# Designing a minibinder against an Odoribacter DUF5625 protein

The target is a DUF5625 domain-containing protein from Odoribacter.

Target sequence: MLTVAIGFLLLNCTDMKEGFLMTENARFYPDSLIISAYTDIPEEPMDSDFPYQSNQISGVDGTAPVRYTVVAVHSDNGFDKGLEYVSATRDGRIEIMRKHKMPAGNYSVDLRIYTEDHSVVIPECFKITAREETIE

Starting minibinder sequence: SEKEKLVRSLIGQSFNQFEQEVRQEGERLSYKEKKAVFEFITEFLEENKDLITEENAEKVIELAAELGKEKLREYREERRRKAAQ

This is the structural model for those sequences.
């Protein structure tokens, strides 16, 4: 009776969230990057395929695997396609494609951090400054 | 191979650190300057790949980024000399 009752109680807990996600202190150090802006002036793109990357996010703890996805890229210049070029790695780095089309401006990134049963969005947790480069 | 993957990753990380350091100091880069430094970092790390390990990778990135800044200064000096001719 006791063993069956314990088993029944465990079965009835299957609707509960399991595991944890702690993000109160989630932060990038540094929390920004400066990248080359897209321009209309003809200039051969650098042929490196290695993306711009942040450091790994700090202050995240949770039931493995902890996953990351960029959910929004805000801009101050009206550009609205930042999600095509900005993403997150499996280990919690922000990446920007080298061959992006983001014009000069200031951008901020909203990051979703999640586990099997928990999810949070950290708004504006990473800043990107796209700056026009010099021409030679 | 695993060594080749490591070196390729460190090339990218070193160049990213180079760019961030230059831009944090308020300087701008040109496409040609970026290409010259990237090619230099690539060649430097490929020629020295046997010395690179996972244990020294962070120091390799710091060194390569610093040498990249030296390469940028040399590139700019050579450009100035050619412009004066």
């Amino acid at each position: 009776m006791l063993t069956v009752a314990i088993g029944f109680l465990l079965l009835n807990c299957t609707d509960m969230k399991e595991g944890f996600l702690m993000t109160e202190n989630a932060r990038f150090y540094p929390d920004s990057l400066i990248i080359s802006a897209y321009t209309d002036i003809p200039e051969e793109p650098m042929d490196s395929d290695f993306p711009y990357q942040s450091n790994q996010i700090s202050g995240v703890d949770g039931t493995a695997p902890v996953r990351y996805t960029v959910v929004a890229v805000h801009s101050d210049n009206g550009f609205d396609k930042g999600l095509e070029y900005v993403s997150a790695t499996r280990d919690g780095r922000i990446e920007i494609m080298r061959k992006h089309k983001m014009p000069a401006g200031n951008y901020s990134v909203d990051l979703r951090i999640y586990t099997e049963d928990h999810s949070v969005v950290i708004p504006e947790c990473f800043k990107i400054t796209a700056r026009e480069e010099t021409i030679e | 191979s695993e060594k080749e993957k490591l070196v390729r990753s460190l090339i990218g990380q070193s160049f990213n650190q180079f760019e961030q350091e230059v831009r944090q100091e308020g300087e701008r880069l040109s496409y040609k300057e970026k290409k010259a430094v990237f090619e230099f970092i690539t060649e430097f790390l490929e020629e020295n790949k046997d010395l690179i390990t996972e244990e020294n990778a962070e120091k390799v990135i710091e060194l390569a980024a610093e040498l990249g800044k030296e390469k940028l200064r040399e590139y700019r000096e050579e450009r100035r000399r050619k412009a004066a001719q």

All structures here are computed, and every statement about binding comes from a prediction of the interface rather than a measurement.

1. R23E/E27Q/L29F is expected to be a much weaker binder than the starting design. In the binder's first helix, R23 hydrogen-bonds to target S36 and the backbone of I34, and forms a salt bridge with target E133. Glutamate keeps only the packing against I34 and may be repelled by E133. In the following loop, F29 loses the backbone hydrogen bonds to target E133 and T134, while position 27 has no lasting contact in either form. The replacements come together, so none can be blamed alone.

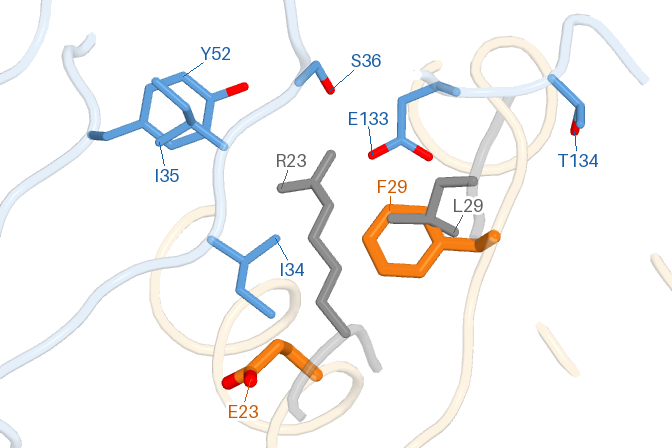
R23E and L29F near target I34, S36, E133 and T134, with old side chains in gray, new ones in orange and target residues in blue. In every panel, a dashed line is a polar contact in that particular model; the description keeps to bonds found in a majority of the models.

2. F38R is predicted to be neutral. F38, in the binder's second helix, rests against target S48, and arginine keeps this contact while also reaching target M46. Its long aliphatic stem may stand in for the ring. Elsewhere, binder R79 stops packing against target E136, and the starting design stays in place.

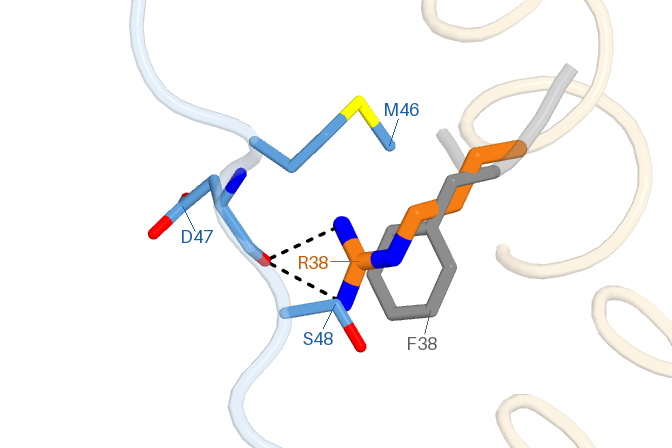
F38R beside target M46, D47 and S48.

3. For Q13E, predicted affinity is much lower. Q13, in the first helix, lies against target F50, whereas the variant cannot be placed reliably on the target. Glutamate has almost the shape of glutamine, so the likely problem is a negative charge beside an aromatic ring in a target loop that also carries D47 and D49.

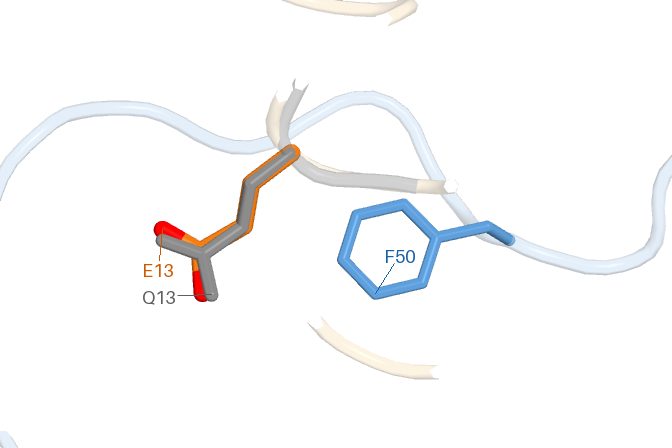
Q13E near target F50, with the variant overlaid on the earlier design's pose.

4. E27T/L29K/Y75E is computed to be highly unfavorable. No dependable binding arrangement emerges, so only the original contacts can guide us. E27 has no regular partner, L29 bonds through its backbone to target E133 and T134, and Y75, in the third helix, packs and hydrogen-bonds with target E136. An acid facing E136 and a charge in place of leucine are both plausible liabilities.

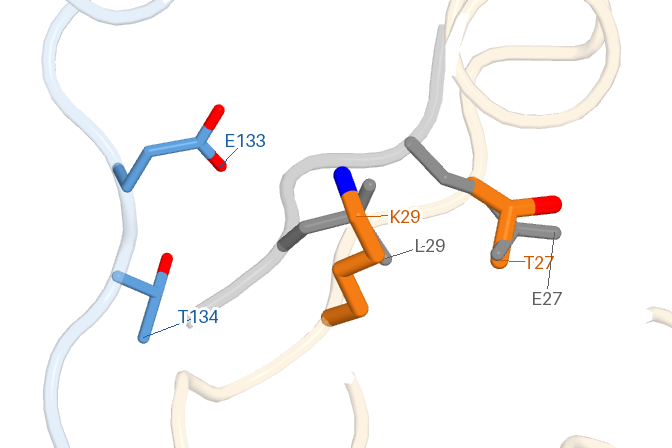
L29K and E27T near target E133 and T134.

5. R23L/R28L/Y31K is predicted to be deleterious. L23 still packs on target I34 but cannot make arginine's polar bonds, and L28 gives up a hydrogen bond to the backbone of target E132. At the start of the second helix, K31 trades tyrosine's broad contact with target E43, E44 and P45 for packing and a salt bridge with E43 alone. Binder K34 also gains a salt bridge, to target E133, but the new charge pairs apparently do not cover the losses.

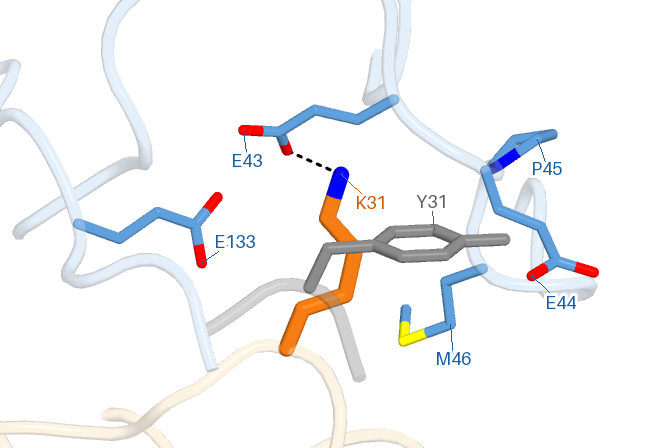
Y31K beside target E43, E44 and P45.

6. N16Q is predicted to be beneficial and becomes the best design so far. N16, in the first helix, packs on target F50 and hydrogen-bonds to target R98 and the backbone of P51. Glutamine, one methylene longer, bonds instead to the backbone of target Q53. Binder Q20 also gains packing on target I34, and binder R23 a backbone hydrogen bond to target R131. The longer reach may let the whole helix settle more comfortably, even though position 16 itself has fewer partners.

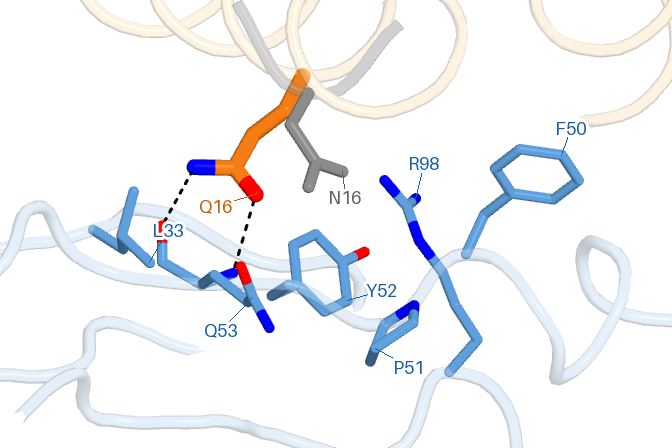
N16Q among target F50, P51, Y52, Q53 and R98.

7. With T53S, predicted affinity is essentially unchanged. Neither threonine nor serine at this binder loop position holds a contact with the target, so removing a methyl group has little to disturb. The N16Q design remains the best so far.

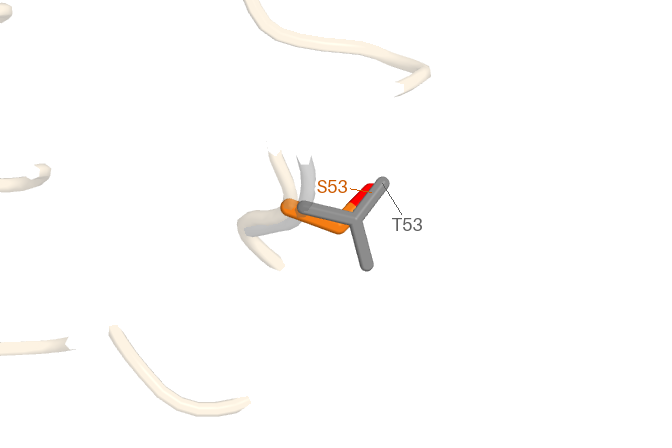
T53S, with no target residue close enough to be drawn.

8. E19R/Q24E/F38Y is expected to be a far weaker binder. E19, in the first helix, forms a salt bridge with target R98, Q24 only grazes target I34, and F38 now sits against target M46 and F50. The variant has no trustworthy placement. Turning the salt bridge into a meeting of two arginines is the obvious suspect, although this combination does not isolate it.

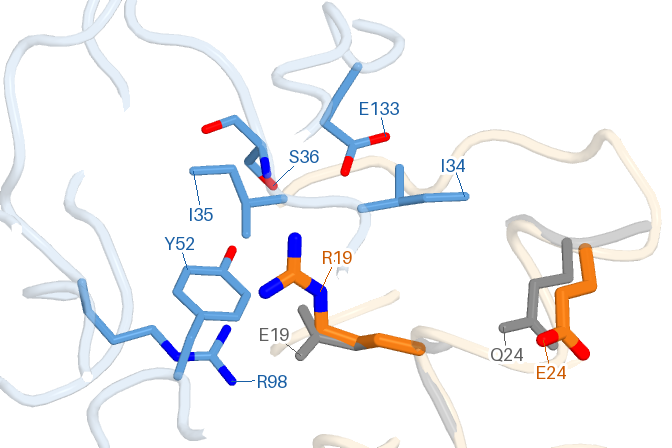
E19R and Q24E near target I34 and R98, with the variant overlaid on the earlier design's pose.

9. L29A is computed to be strongly unfavorable. In the best design so far, L29 meets target E133 through a backbone hydrogen bond, which alanine could in principle make too. Yet the variant finds no reliable position on the target. The leucine side chain may therefore act indirectly, supporting the binder loop that presents this backbone.

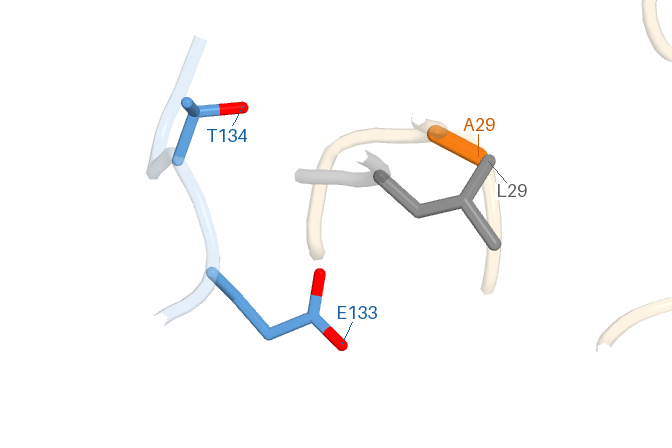
L29A near target E133 and T134.

10. Predicted affinity is also much lower for L29S. The backbone of serine bonds to target T134 instead of E133. The changes spread to both flanking helices, as binder Q20, R23 and Y31 lose contacts with target I34, R131 and P45, respectively. This fits the idea that a small side chain leaves the loop poorly supported.

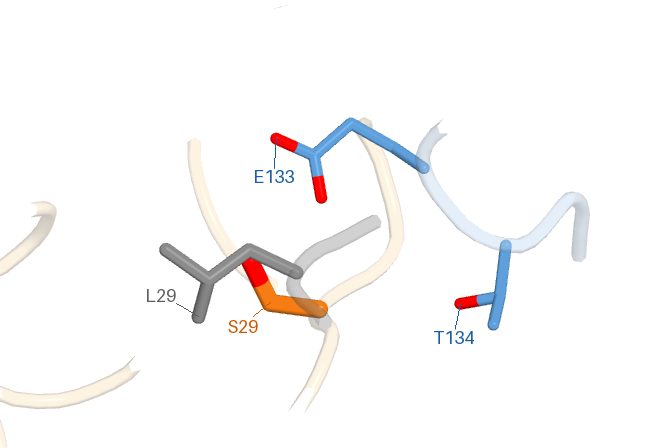
L29S near target E133 and T134.

11. R23N/Y31G/R79K is expected to be a weaker binder. N23 packs on target I34 and hydrogen-bonds to target R131, but no longer engages S36 or E133. Glycine at position 31 removes the ring that covers target E43, E44 and P45. K79, in the third helix, preserves arginine's salt bridge with target E136, so the two shortened side chains are the more likely causes.

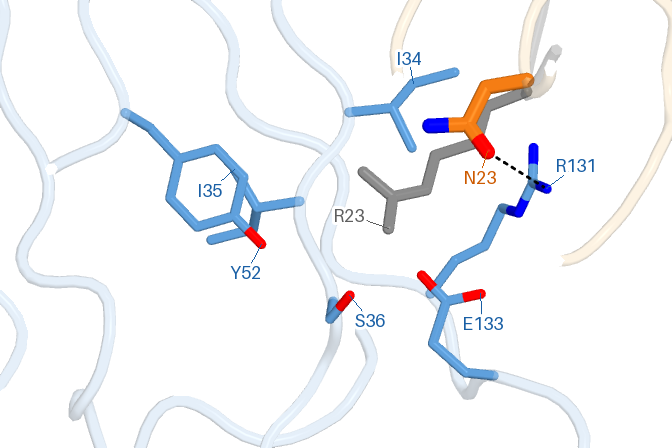
R23N near target I34, S36, R131 and E133.

12. R8K/R23Y/L29I is computed to be favorable, and all three replacements join N16Q in the best design so far. K8, in the first helix, keeps the salt bridge with target D49 and the contact with F50, and adds packing on D49. Y23 gives up arginine's salt bridge but packs on target I34 and E133 while hydrogen-bonding to S36 and E133. A ring tipped with a hydroxyl seems well suited to this partly hydrophobic, partly polar patch. I29 retains both hydrophobic bulk and the backbone bond to target E133. The individual contributions cannot be separated.

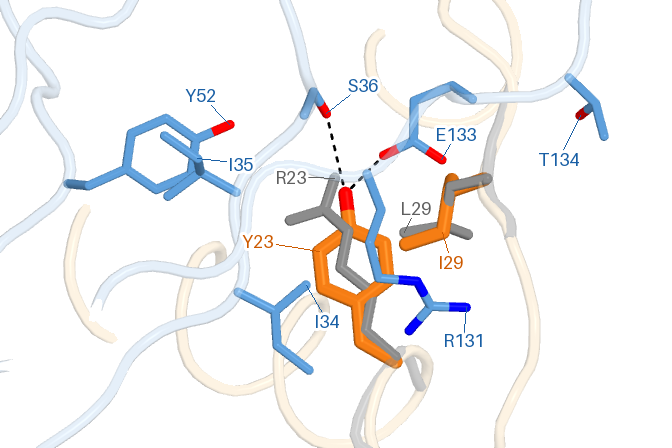
R23Y and L29I near target I34, S36, E133 and T134.

13. E27N/S30K/E33K is predicted to be highly deleterious. Binder E33 lies near target E136, so reversing its charge looks attractive, but K33 finds no steady partner. K30 touches E136 without the hydrogen bond that serine makes from the loop, and N27 loses a marginal contact with target R131. Binder Y75 also loses its hydrogen bond to E136, and K8 leaves target D49. Well-placed hydroxyls may serve E136 better than additional positive charge does.

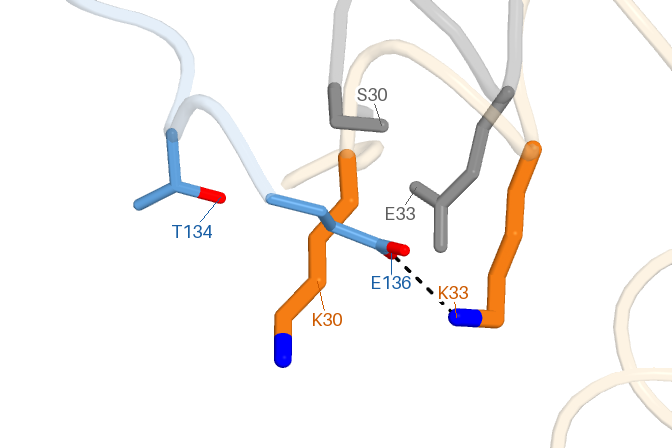
S30K and E33K near target T134 and E136.

14. K34H lowers predicted affinity. From the second helix, K34 hydrogen-bonds to target S36 and forms a salt bridge with target E133, despite lying near the positive charge of target R98. Histidine only packs on E133, probably because it is shorter and mostly uncharged. The binder's K8 and Y31 also lose contact with target D49 and P45, respectively.

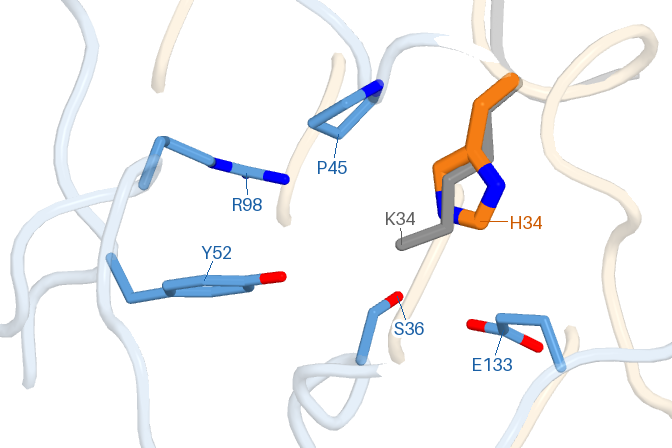
K34H among target S36, R98 and E133.

15. Q20L/Y31I/R79S is computed to be very unfavorable. Q20, in the first helix, packs on target L33 and bonds to the backbone of I34, whereas leucine holds neither contact. S79 loses the salt bridge with target E136. Y31 now lies against target S36 and P45 and bonds to the backbone of A37, but isoleucine shifts to target E43, T134 and I135. New backbone bonds from binder positions 31 and 32 suggest a rearranged interface that does not repay these combined losses.

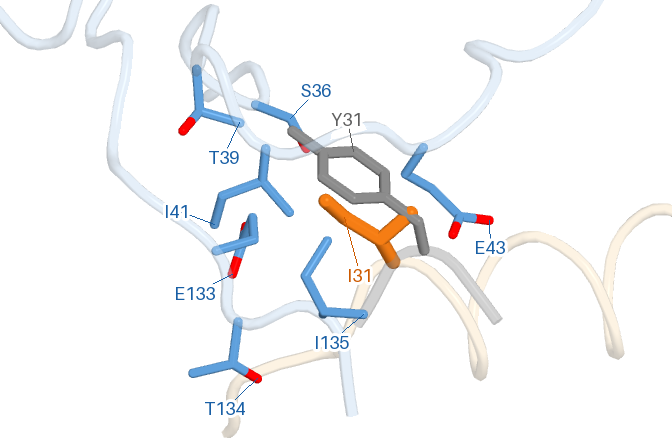
Y31I near target S36, E43, T134 and I135.

16. Y23W is predicted to be deleterious. Tryptophan keeps the packing on target I34 and E133, extends it to I35 and Y52, and gains a backbone bond to target R131. However, tyrosine's hydrogen bonds to S36 and E133 disappear, as do those from binder I29 and S30 to target E133 and E136. Polar bonding and fit appear to matter more here than ring size.

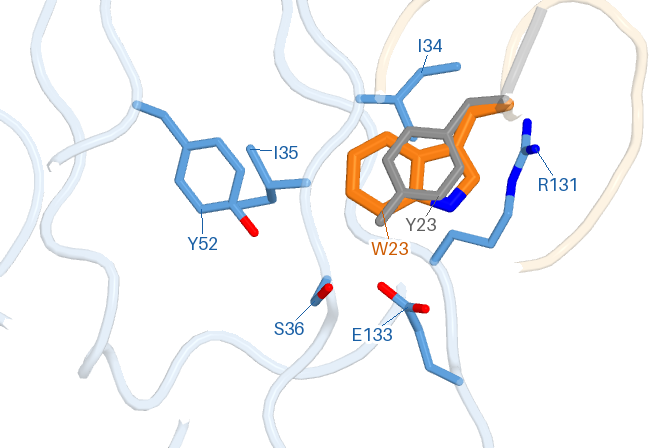
Y23W among target I34, I35, S36, Y52 and E133.

17. With E19A, predicted affinity falls sharply. Alanine removes the salt bridge with target R98 and offers no contact in return. Binder F15 also stops packing on R98, and K8 loses target D49. Since this replacement is made alone, it supports the inference that the E19 charge pair helps hold the first helix in position.

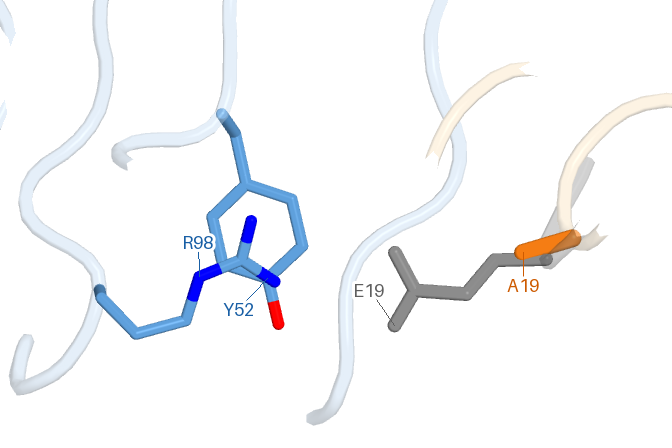
E19A near target Y52 and R98.

18. E19W is likewise expected to be a much weaker binder, and its placement on the target is uncertain. Tryptophan could in principle stack against target R98, but it cannot replace the salt bridge and may crowd the site. Positive, small and aromatic side chains at position 19 all accompany large predicted losses, pointing to a need for the acid.

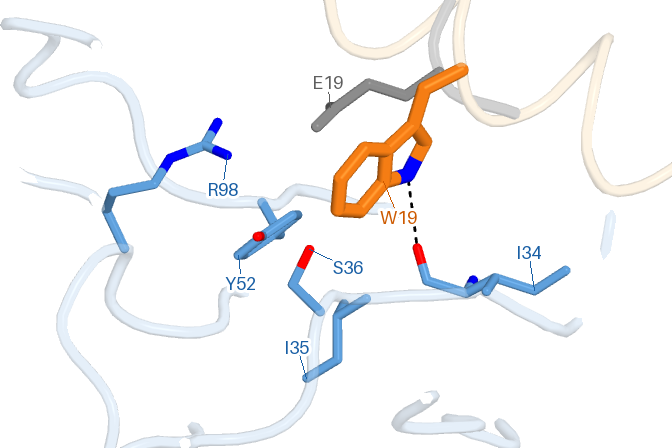
E19W near target I34, Y52 and R98.

19. I29A is predicted to be strongly deleterious. Alanine loses the backbone hydrogen bond to target E133 and only brushes that residue. Binder Y23 loses its bond to target S36 and its packing on E133, while binder Y31 and K32 form backbone bonds with target T134 and I135. As with L29A and L29S, a small side chain seems unable to keep the loop and its neighbors in place.

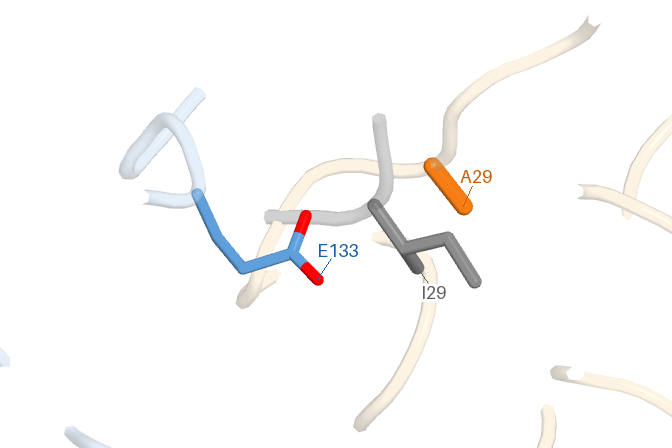
I29A near target E133.

The best design overall is variant 12, which carries R8K/N16Q/R23Y/L29I. It has a confidently modelled interface and is expected to be a much stronger binder than the starting design.

Final minibinder sequence: SEKEKLVKSLIGQSFQQFEQEVYQEGERISYKEKKAVFEFITEFLEENKDLITEENAEKVIELAAELGKEKLREYREERRRKAAQ

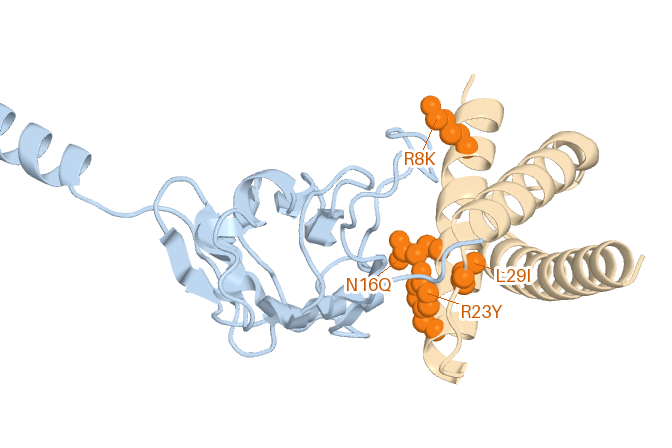
The final complex, with the target in pale blue, the binder in pale orange and the side chains that differ from the start as orange spheres.

Along the binder's first helix, the predictions favor an acid at position 19 to pair with target R98 and glutamine at position 16 to reach the backbone of target Q53. The best design also uses a positive side chain at position 8 for target D49, and hydrophobic I11, F15 and F38 against target M46 and F50. Binder Q20 and Y23 combine packing with hydrogen bonds along the target strand from L33 to S36, with tyrosine preferred to tryptophan.

Around the binder's first loop, the predictions favor leucine or isoleucine at position 29 and lysine at 34, facing target E133. Binder S30, Y75 and R79 supply hydroxyls and a positive charge to target E136, and Y31 covers target P45, although these four positions are only tested in combinations.

The clearest things to avoid are removing the acid at position 19, shrinking position 29 and introducing glutamate at position 13. Extra bulk, salt bridges or backbone bonds bring no predicted benefit in these variants when they come at the expense of the hydrogen bonds to target S36, E133 and E136.